The target was an AraC effector-binding domain-containing protein from Paenibacillus, possibly represented here by a single domain. Its site spanned helices, strands and loops, mixing aromatic and aliphatic side chains with charged ones.

Target sequence: MEIRFERWPSWRIAYIRRRGPYGAGNIQTMEALKGWARAHKLLHHSTAILGIAQDNPDITPPEHCRYDAGIILPDADSDEGRLLSKEIPMPWDDHIHQGKLAEGEYLVCKIKHTAEHIEQAWKRIFQAVEHHGYRMDHKPVIERYSEDLVSEGYCELCVPVSG

The starting design, a helical minibinder of 84 residues: NEDEEILRELKEAQERIREIMENPESEEDLEEFRRRWRRIVRRAEANPNLSEEARRLFKRLRIQMWFLVLYYAIFKNGIFDFLV

Folding the sequences together gives this model.
């Protein structure tokens, strides 16, 4: 299992936010986002889909925990981004928000989507952070997917770091 | 004295977190540790005289606990069914 360092720029995202206990309800939120994205032809093979647990469940009451299901949008200044703005004028649906994912540094682990491999990935990422002198940053851990990645049986765990 | 006791407890928590991350435990064992951790947090936040070593360790462990709790809430309990 290989862990990569990545530096992310600030990205525009479209997302749906669920408030409530983290768990199975996140599935409905993600399916709603994918349905919207598919209806507007935003969900291509390589489109990055993000699961973001915005809150620390250890200090935030379950009913206030925020889970964002989102996709990375093209840069607003690109040809693709300008075309998108014409095809999906603002404001979007009441449930769909536009936001920015702040730039940052991440350790990214590509993992086979099984309980065993996910458990191993968490062990290895924790060890890598300690071993290489990285510090986990005070930002959400992100699950990253694409249709291509899922078709191969994988997902990515992205751990924010600073160094 | 209390600030030395808090530092010792933080070091014990640090080792416990490492153990749990290397060999994930039942949700019941994690919850027992989380209760102890929350008590340490309250004492550390209430103590204006923490050494710089204790403050740095406390800050780091709060982030690691966030990571650990997310692991159990999102990954260990099978929340990954929301694939593309």
């Amino acid at each position: 299992m290989e862990i990569r360092f990545e530096r992310w720029p600030s990205w525009r995202i479209a997302y749906i936010r669920r408030r409530g206990p983290y768990g199975a309800g996140n599935i409905q939120t993600m399916e709603a986002l994918k349905g919207w994205a598919r209806a507007h032809k935003l969900l291509h093979h390589s489109t990055a889909i993000l699961g973001i647990a915005q809150d620390n469940p250890d200090i935030t009451p379950p009913e206030h925990c925020r889970y964002d299901a989102g996709i990375i949008l093209p840069d607003a200044d690109s040809d693709e981004g300008r075309l998108l703005s014409k095809e999906i004028p603002m404001p979007w649906d009441d449930h769909i928000h536009q936001g920015k994912l702040a730039e940052g540094e991440y350790l990214v682990c590509k993992i086979k989507h099984t309980a065993e491999h996910i458990e191993q990935a968490w062990k290895r990422i924790f060890q890598a952070v300690e071993h290489h002198g990285y510090r986990m940053d005070h930002k959400p851990v992100i699950e990253r997917y694409s249709e291509d990645l899922v078709s191969e049986g994988y997902c990515e765990l992205c751990v924010p770091v600073s160094g | 004295n209390e600030d030395e006791e808090i530092l010792r407890e933080l070091k014990e928590a640090q080792e416990r977190i490492r153990e749990i991350m290397e060999n994930p435990e039942s949700e019941e064992d994690l919850e027992e540790f989380r209760r102890r951790w929350r008590r340490i947090v309250r004492r550390a936040e209430a103590n204006p005289n923490l050494s710089e070593e204790a403050r740095r360790l406390f800050k780091r462990l709060r982030i690691q606990m966030w990571f650990l709790v997310l692991y159990y809430a999102i990954f260990k309990n099978g929340i990954f069914d929301f694939l593309v």

All structures and outcomes were computed rather than measured, with each effect resting on a prediction model's assessment of the interface.

The first substitution, W66->F, replaced a tryptophan in binder helix 3 that hydrogen-bonded to the backbone of target D55 and lay against N56, H138, K139 and P140. The model estimated that it boosted binding, and this variant became the parent sequence. The binder shifted, seating F66 against target N56, P57, Y134, M136 and V141. The smaller ring probably suited this more hydrophobic patch.

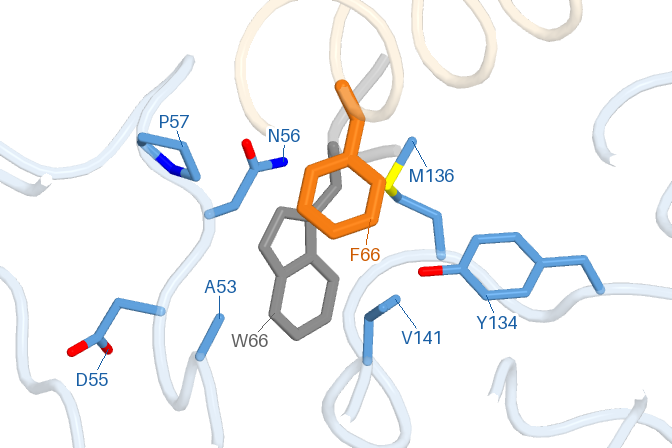
W66->F, with the old side chain gray, the new one orange, and target residues including N56, P57 and M136 blue. Each close-up shows one of several predicted models, with close polar atoms joined by dashes; only those that persist from model to model count as bonds in the text.

R38->L changed a helix 2 arginine that by then only grazed target D58. In the parent sequence, it shifted predicted binding very unfavorably. The model could not place the binder reliably. A positive charge near D58 may have mattered, though so slight a contact hardly explained the loss.

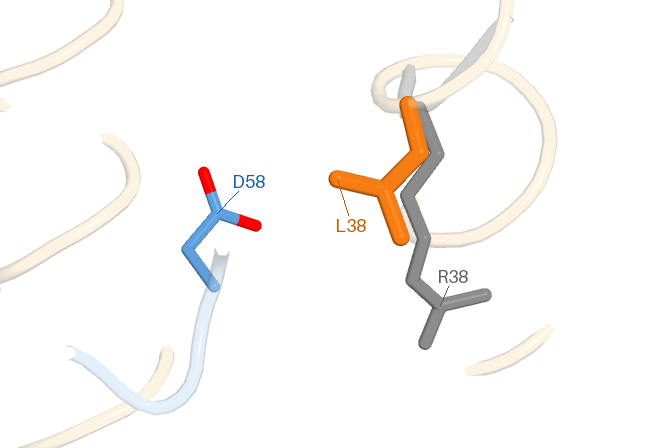
R38->L beside target D58.

I63->V shortened a helix 3 side chain resting on target F126, Y134 and M136. This variant roughly matched the parent sequence in modelled binding and was not kept. Valine still reached Y134 and M136, suggesting that the contact with F126 was dispensable here.

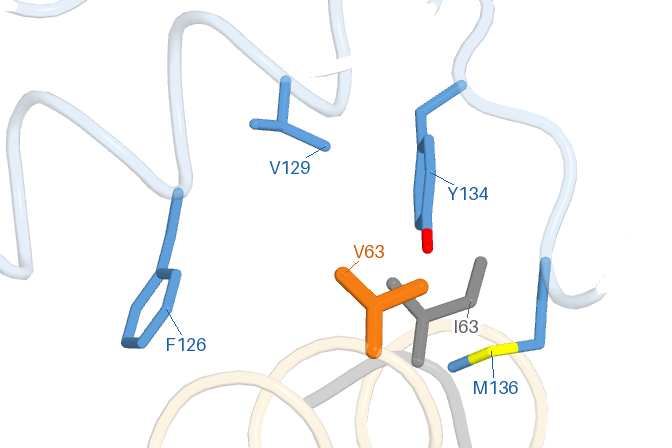
I63->V with target F126, V129, Y134 and M136.

L70->E put an acid in helix 3 where leucine had touched target P57 and V141. It was predicted to be strongly affinity-lowering. No dependable pose emerged, plausibly because burying a carboxylate against nonpolar residues is costly.

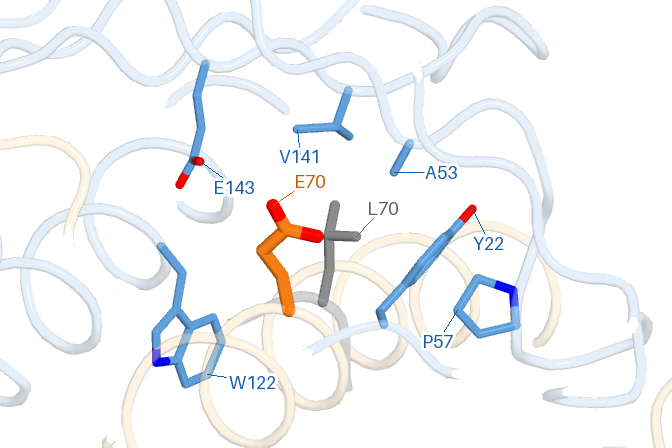
L70->E among target Y22, P57, V141 and E143.

One turn along, I74->K replaced an isoleucine lying against target Y22, Y67 and E143. Computed affinity fell far below that of the parent sequence, and the binder's position became uncertain. Any attraction to E143 apparently failed to repay the loss of hydrophobic packing.

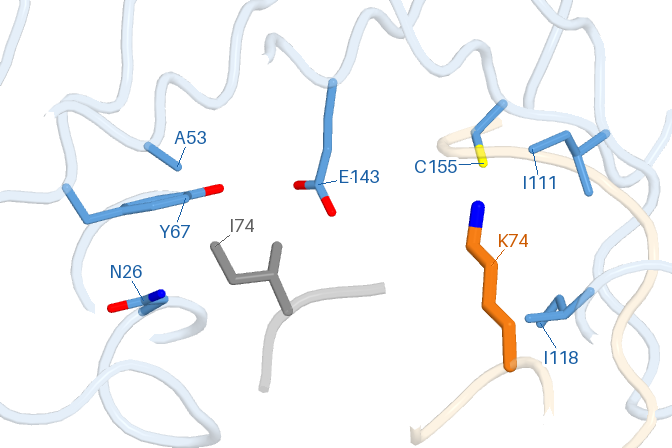
I74->K with target Y67, I118 and E143.

L68->F enlarged a helix 3 residue that just brushed target W122. Carrying it, the binder was severely impaired in predicted binding and had no well-defined placement. There may have been no room for a ring, but the contacts did not establish that.

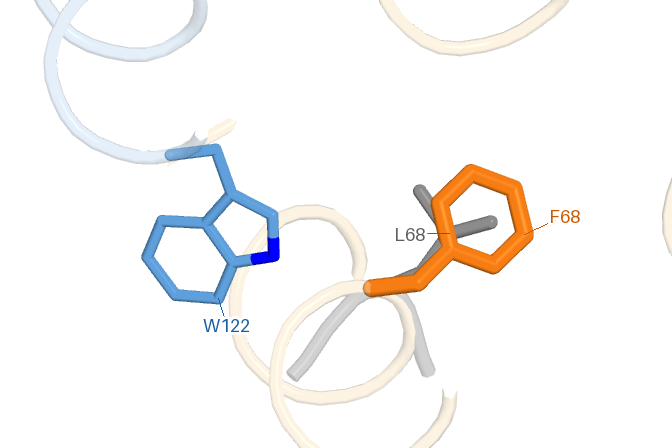
L68->F next to target W122.

M21->I + D81->S + F82->Y altered two helices. In helix 1, M21 had touched target W122; in helix 4, D81 had paired with target K34 close to E31, and F82 had met target I49, Y145 and V150. The model estimated stronger binding, and all three entered the parent sequence. I21 lay against target K123 and F126, Y82 moved to target I27, and S81 had no lasting partner. Relief of repulsion from E31 or better packing could have helped, but no substitution was tested alone.

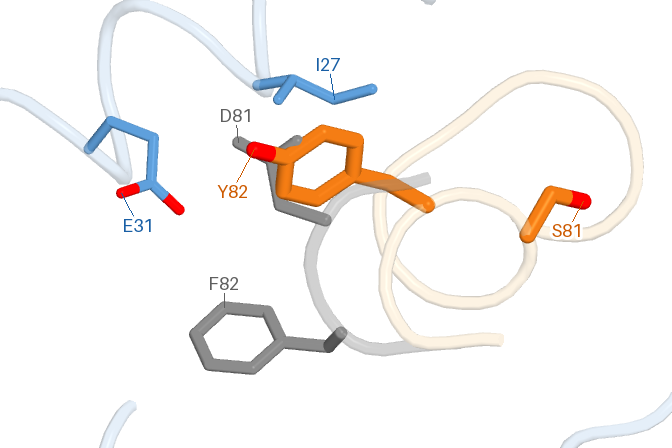
D81->S and F82->Y with target I27 and E31.

Q64->T + Y71->K + I79->Y changed residues contacting, respectively, target F126, target E119 and W122, and target I27, M30 and Y145. Together they moved predicted binding sharply downward, leaving no trustworthy pose. Loss of the ring at binder position 71 or crowding at 79 might have been responsible.

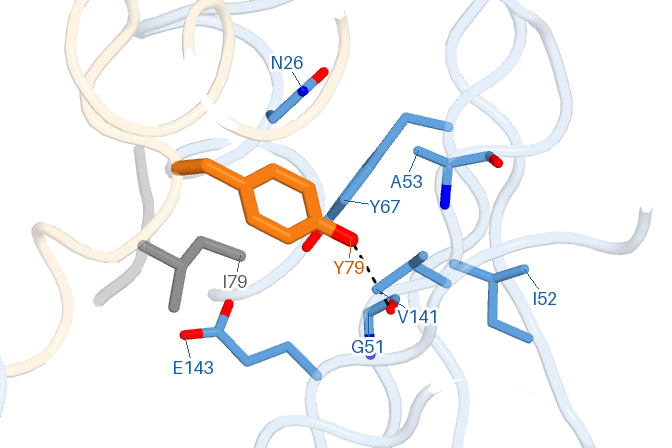
I79->Y with target N26, A53, Y67 and E143.

F75->Y added a hydroxyl to a helix 3 ring nestled among target I118, W122 and L157. This binder outperformed the parent sequence in modelled binding and took its place. Tyrosine kept all three contacts and hydrogen-bonded to target E143. It probably gained by reaching a polar partner without giving up hydrophobic packing.

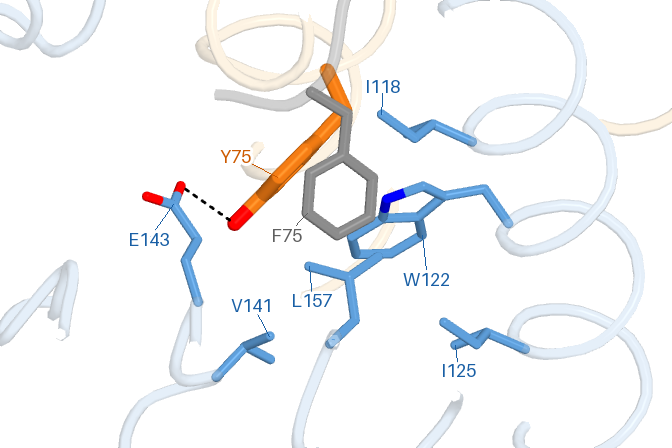
F75->Y among target I118, W122, E143 and L157.

I63->V + F66->S + L68->H all fell in helix 3, where I63 had skimmed target V129, Y134 and M136, F66 had covered target N56 and P57, and L68 had met target F126. The combination was predicted to lower affinity greatly, and the model settled on no clear arrangement. Since I63->V had been neutral in an earlier parent sequence, the two polar replacements were the likelier cause.

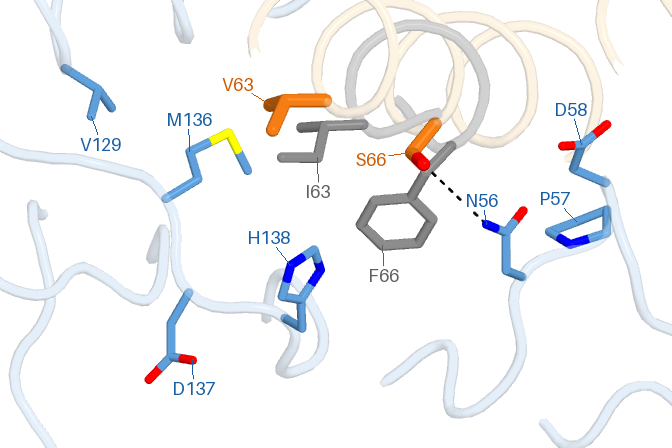
I63->V and F66->S with target N56, P57, V129 and M136.

R60->A + Y71->E + F80->L removed an arginine lightly touching target E130, along with two rings. Y71 had hydrogen-bonded to target E119 and leaned on W122 and F126, while F80 had sat against target I118, E143, C155 and L157. Expected affinity was much diminished, with no reliable pose. Lost aromatic surface and a new acid near E119 could both have contributed.

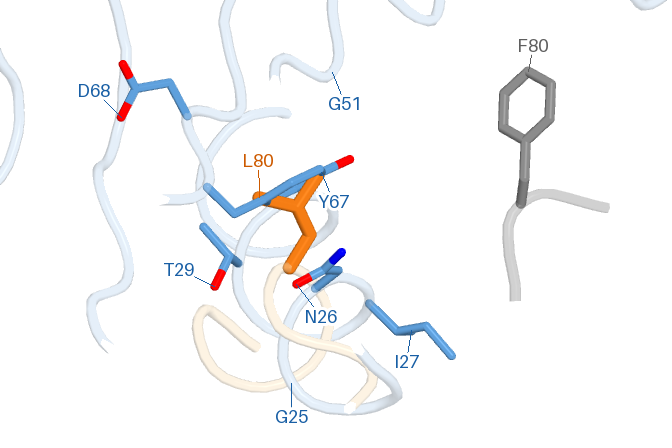
F80->L with target N26, I27 and Y67.

Y71->N changed only the tyrosine that contacted target E119, W122 and F126. With it, the binder was far weaker in predicted binding and could not be positioned with confidence. Asparagine can form hydrogen bonds, but was presumably too short to replace a ring spanning those residues.

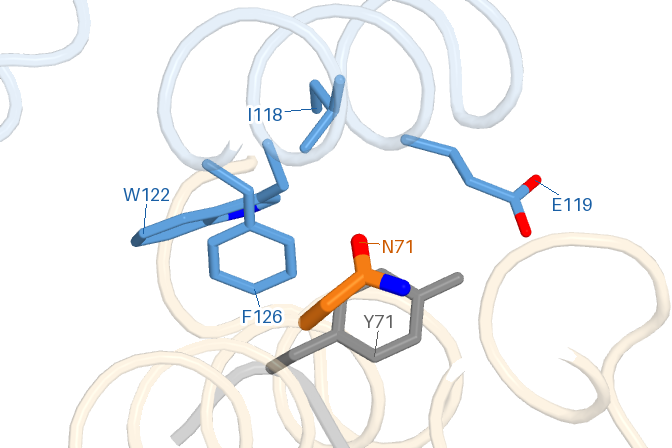
Y71->N with target I118, E119, W122 and F126.

E22->M replaced a helix 1 glutamate in marginal contact with target K123. The model estimated a large drop in binding. Methionine touched target K123 and Q127, and its backbone hydrogen-bonded to K123, but binder F67 and L68 lost target V129 and F126, respectively. The new peripheral contacts may have come at the expense of central packing and a favorable charge.

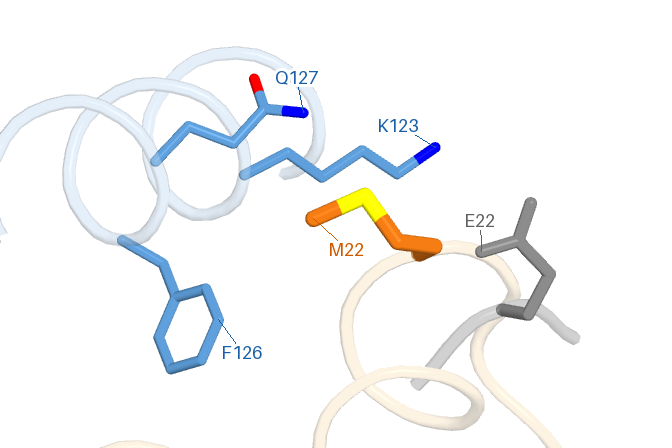
E22->M near target K123, F126 and Q127.

R18->W + F66->L + V84->T altered a helix 1 salt bridge to target E130, the ring on target N56 and P57, and the terminal valine against target H113, Y145, V150 and C155. In the parent sequence, they shifted computed binding very unfavorably. The binder moved, with W18 on target W122 and K123, L66 on target N56 and V141, and T84 without a steady partner. Losing the salt bridge and terminal packing plausibly hurt, though the effects could not be separated.

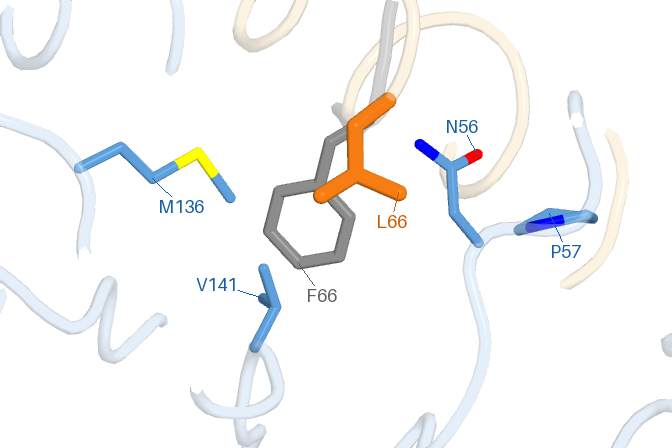
F66->L with target N56, P57, M136 and V141.

F66->H + F80->Y + Y82->F exchanged three rings, which had contacted target N56 and P57, the target patch around I118 and L157, and target I27, respectively. This binder fell far short of the parent sequence in modelled binding. In a shifted pose, H66 kept only target N56, F82 disengaged, and Y80 met target H113, T114 and I118 while hydrogen-bonding to the backbone of A115. That bond apparently could not offset the packing lost across the variant.

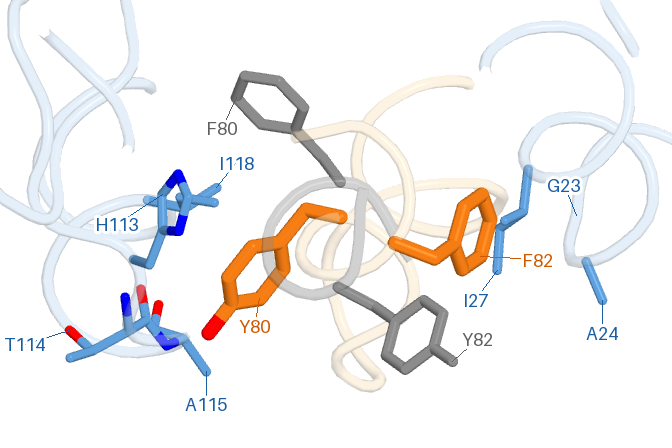
F80->Y and Y82->F with target I27, H113, T114, A115 and I118.

R60->Q + L70->K + F80->E changed the arginine near target E130, the leucine on target Y22, P57 and V141, and the ring on target I118, E143, C155 and L157. The variant was predicted to be strongly affinity-lowering, and its pose was unresolved. Charging two hydrophobic positions was the likely difficulty, echoing L70->E.

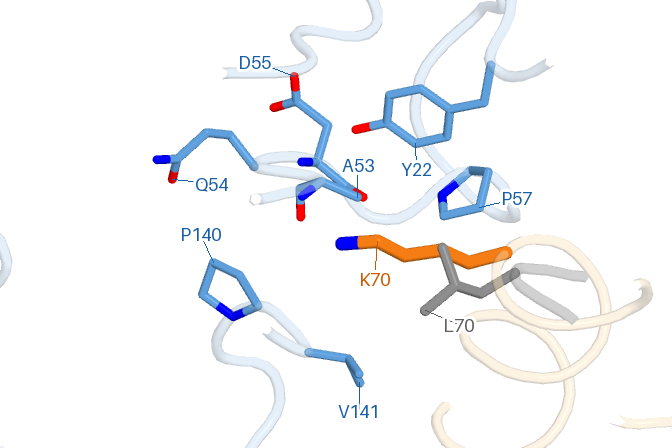
L70->K with target Y22, D55, P57 and V141.

E45->R reversed a helix 2 charge that had no persistent contact with the target. Computed affinity was diminished relative to the parent sequence. Arginine found no partner either, and amid other rearrangements binder F80, Y82 and L83 lost target L157, I27 and M30, respectively. The effect seemed indirect, and local contacts did not explain it.

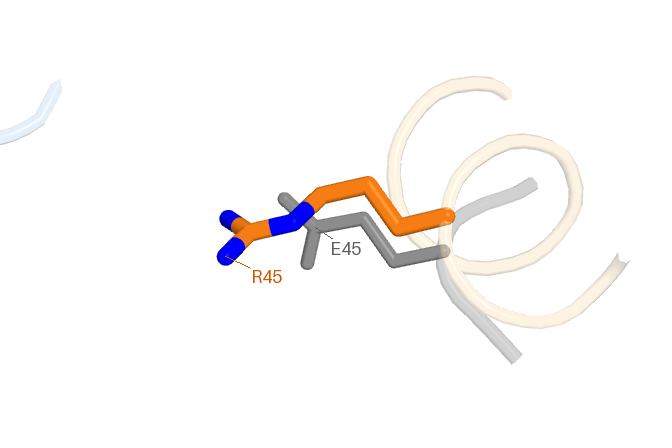
E45->R, with no target residue near enough to draw.

V69->Y enlarged a helix 3 valine lying against target P57 and D58. Carrying it, the binder was greatly impaired in predicted binding and lacked a credible pose. Tyrosine was probably too bulky to fit against that loop.

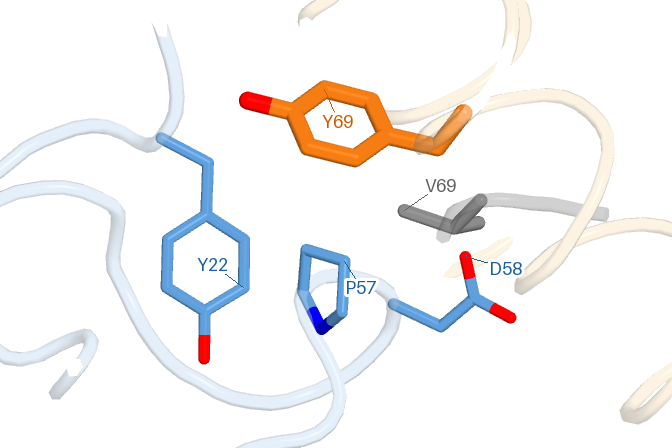
V69->Y beside target Y22, P57 and D58.

The best design overall carried W66->F + M21->I + D81->S + F82->Y + F75->Y. Its predicted binding was far better than that of the starting design, and its interface was modelled with confidence.

Final sequence: NEDEEILRELKEAQERIREIIENPESEEDLEEFRRRWRRIVRRAEANPNLSEEARRLFKRLRIQMFFLVLYYAIYKNGIFSYLV

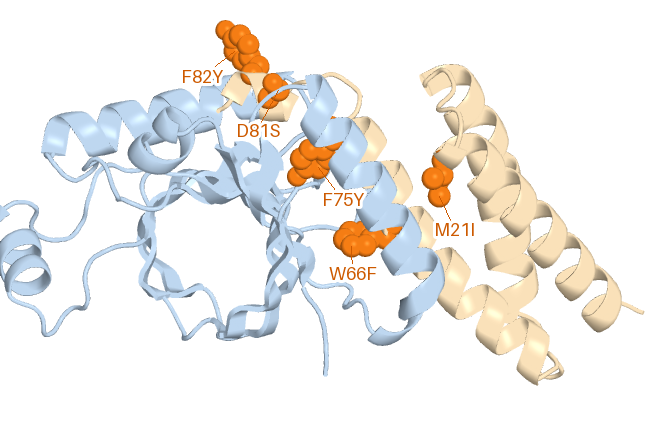
The final complex, with the target pale blue, the binder pale orange, and side chains differing from the start as orange spheres.

The predictions favored a largely hydrophobic face on binder helix 3, with side chains of well-matched size. F67, never varied, lay among target W122, F126, V141 and their neighbors. Around it, the preferred binder residues were phenylalanine at 66 and a small valine at 69 against the target's P57 loop, and aliphatic side chains at 68, 70 and 74. Tyrosines suited 71 and 75, where they packed against target W122 while hydrogen-bonding to E119 and E143, respectively.

Binder I79, F80, Y82, L83 and V84 extended this surface, and I21 rested on target F126. Binder R18 and R34 formed salt bridges with target E130 and D58, respectively. Support for these positions came only from modelled contacts or combined substitutions.

The predictions disfavored charge at binder positions 70 and 74, larger rings at 68 and 69, and loss of the ring at 71. They also favored keeping binder E22, R38 and E45, even though these charged residues made little or no direct contact with the target.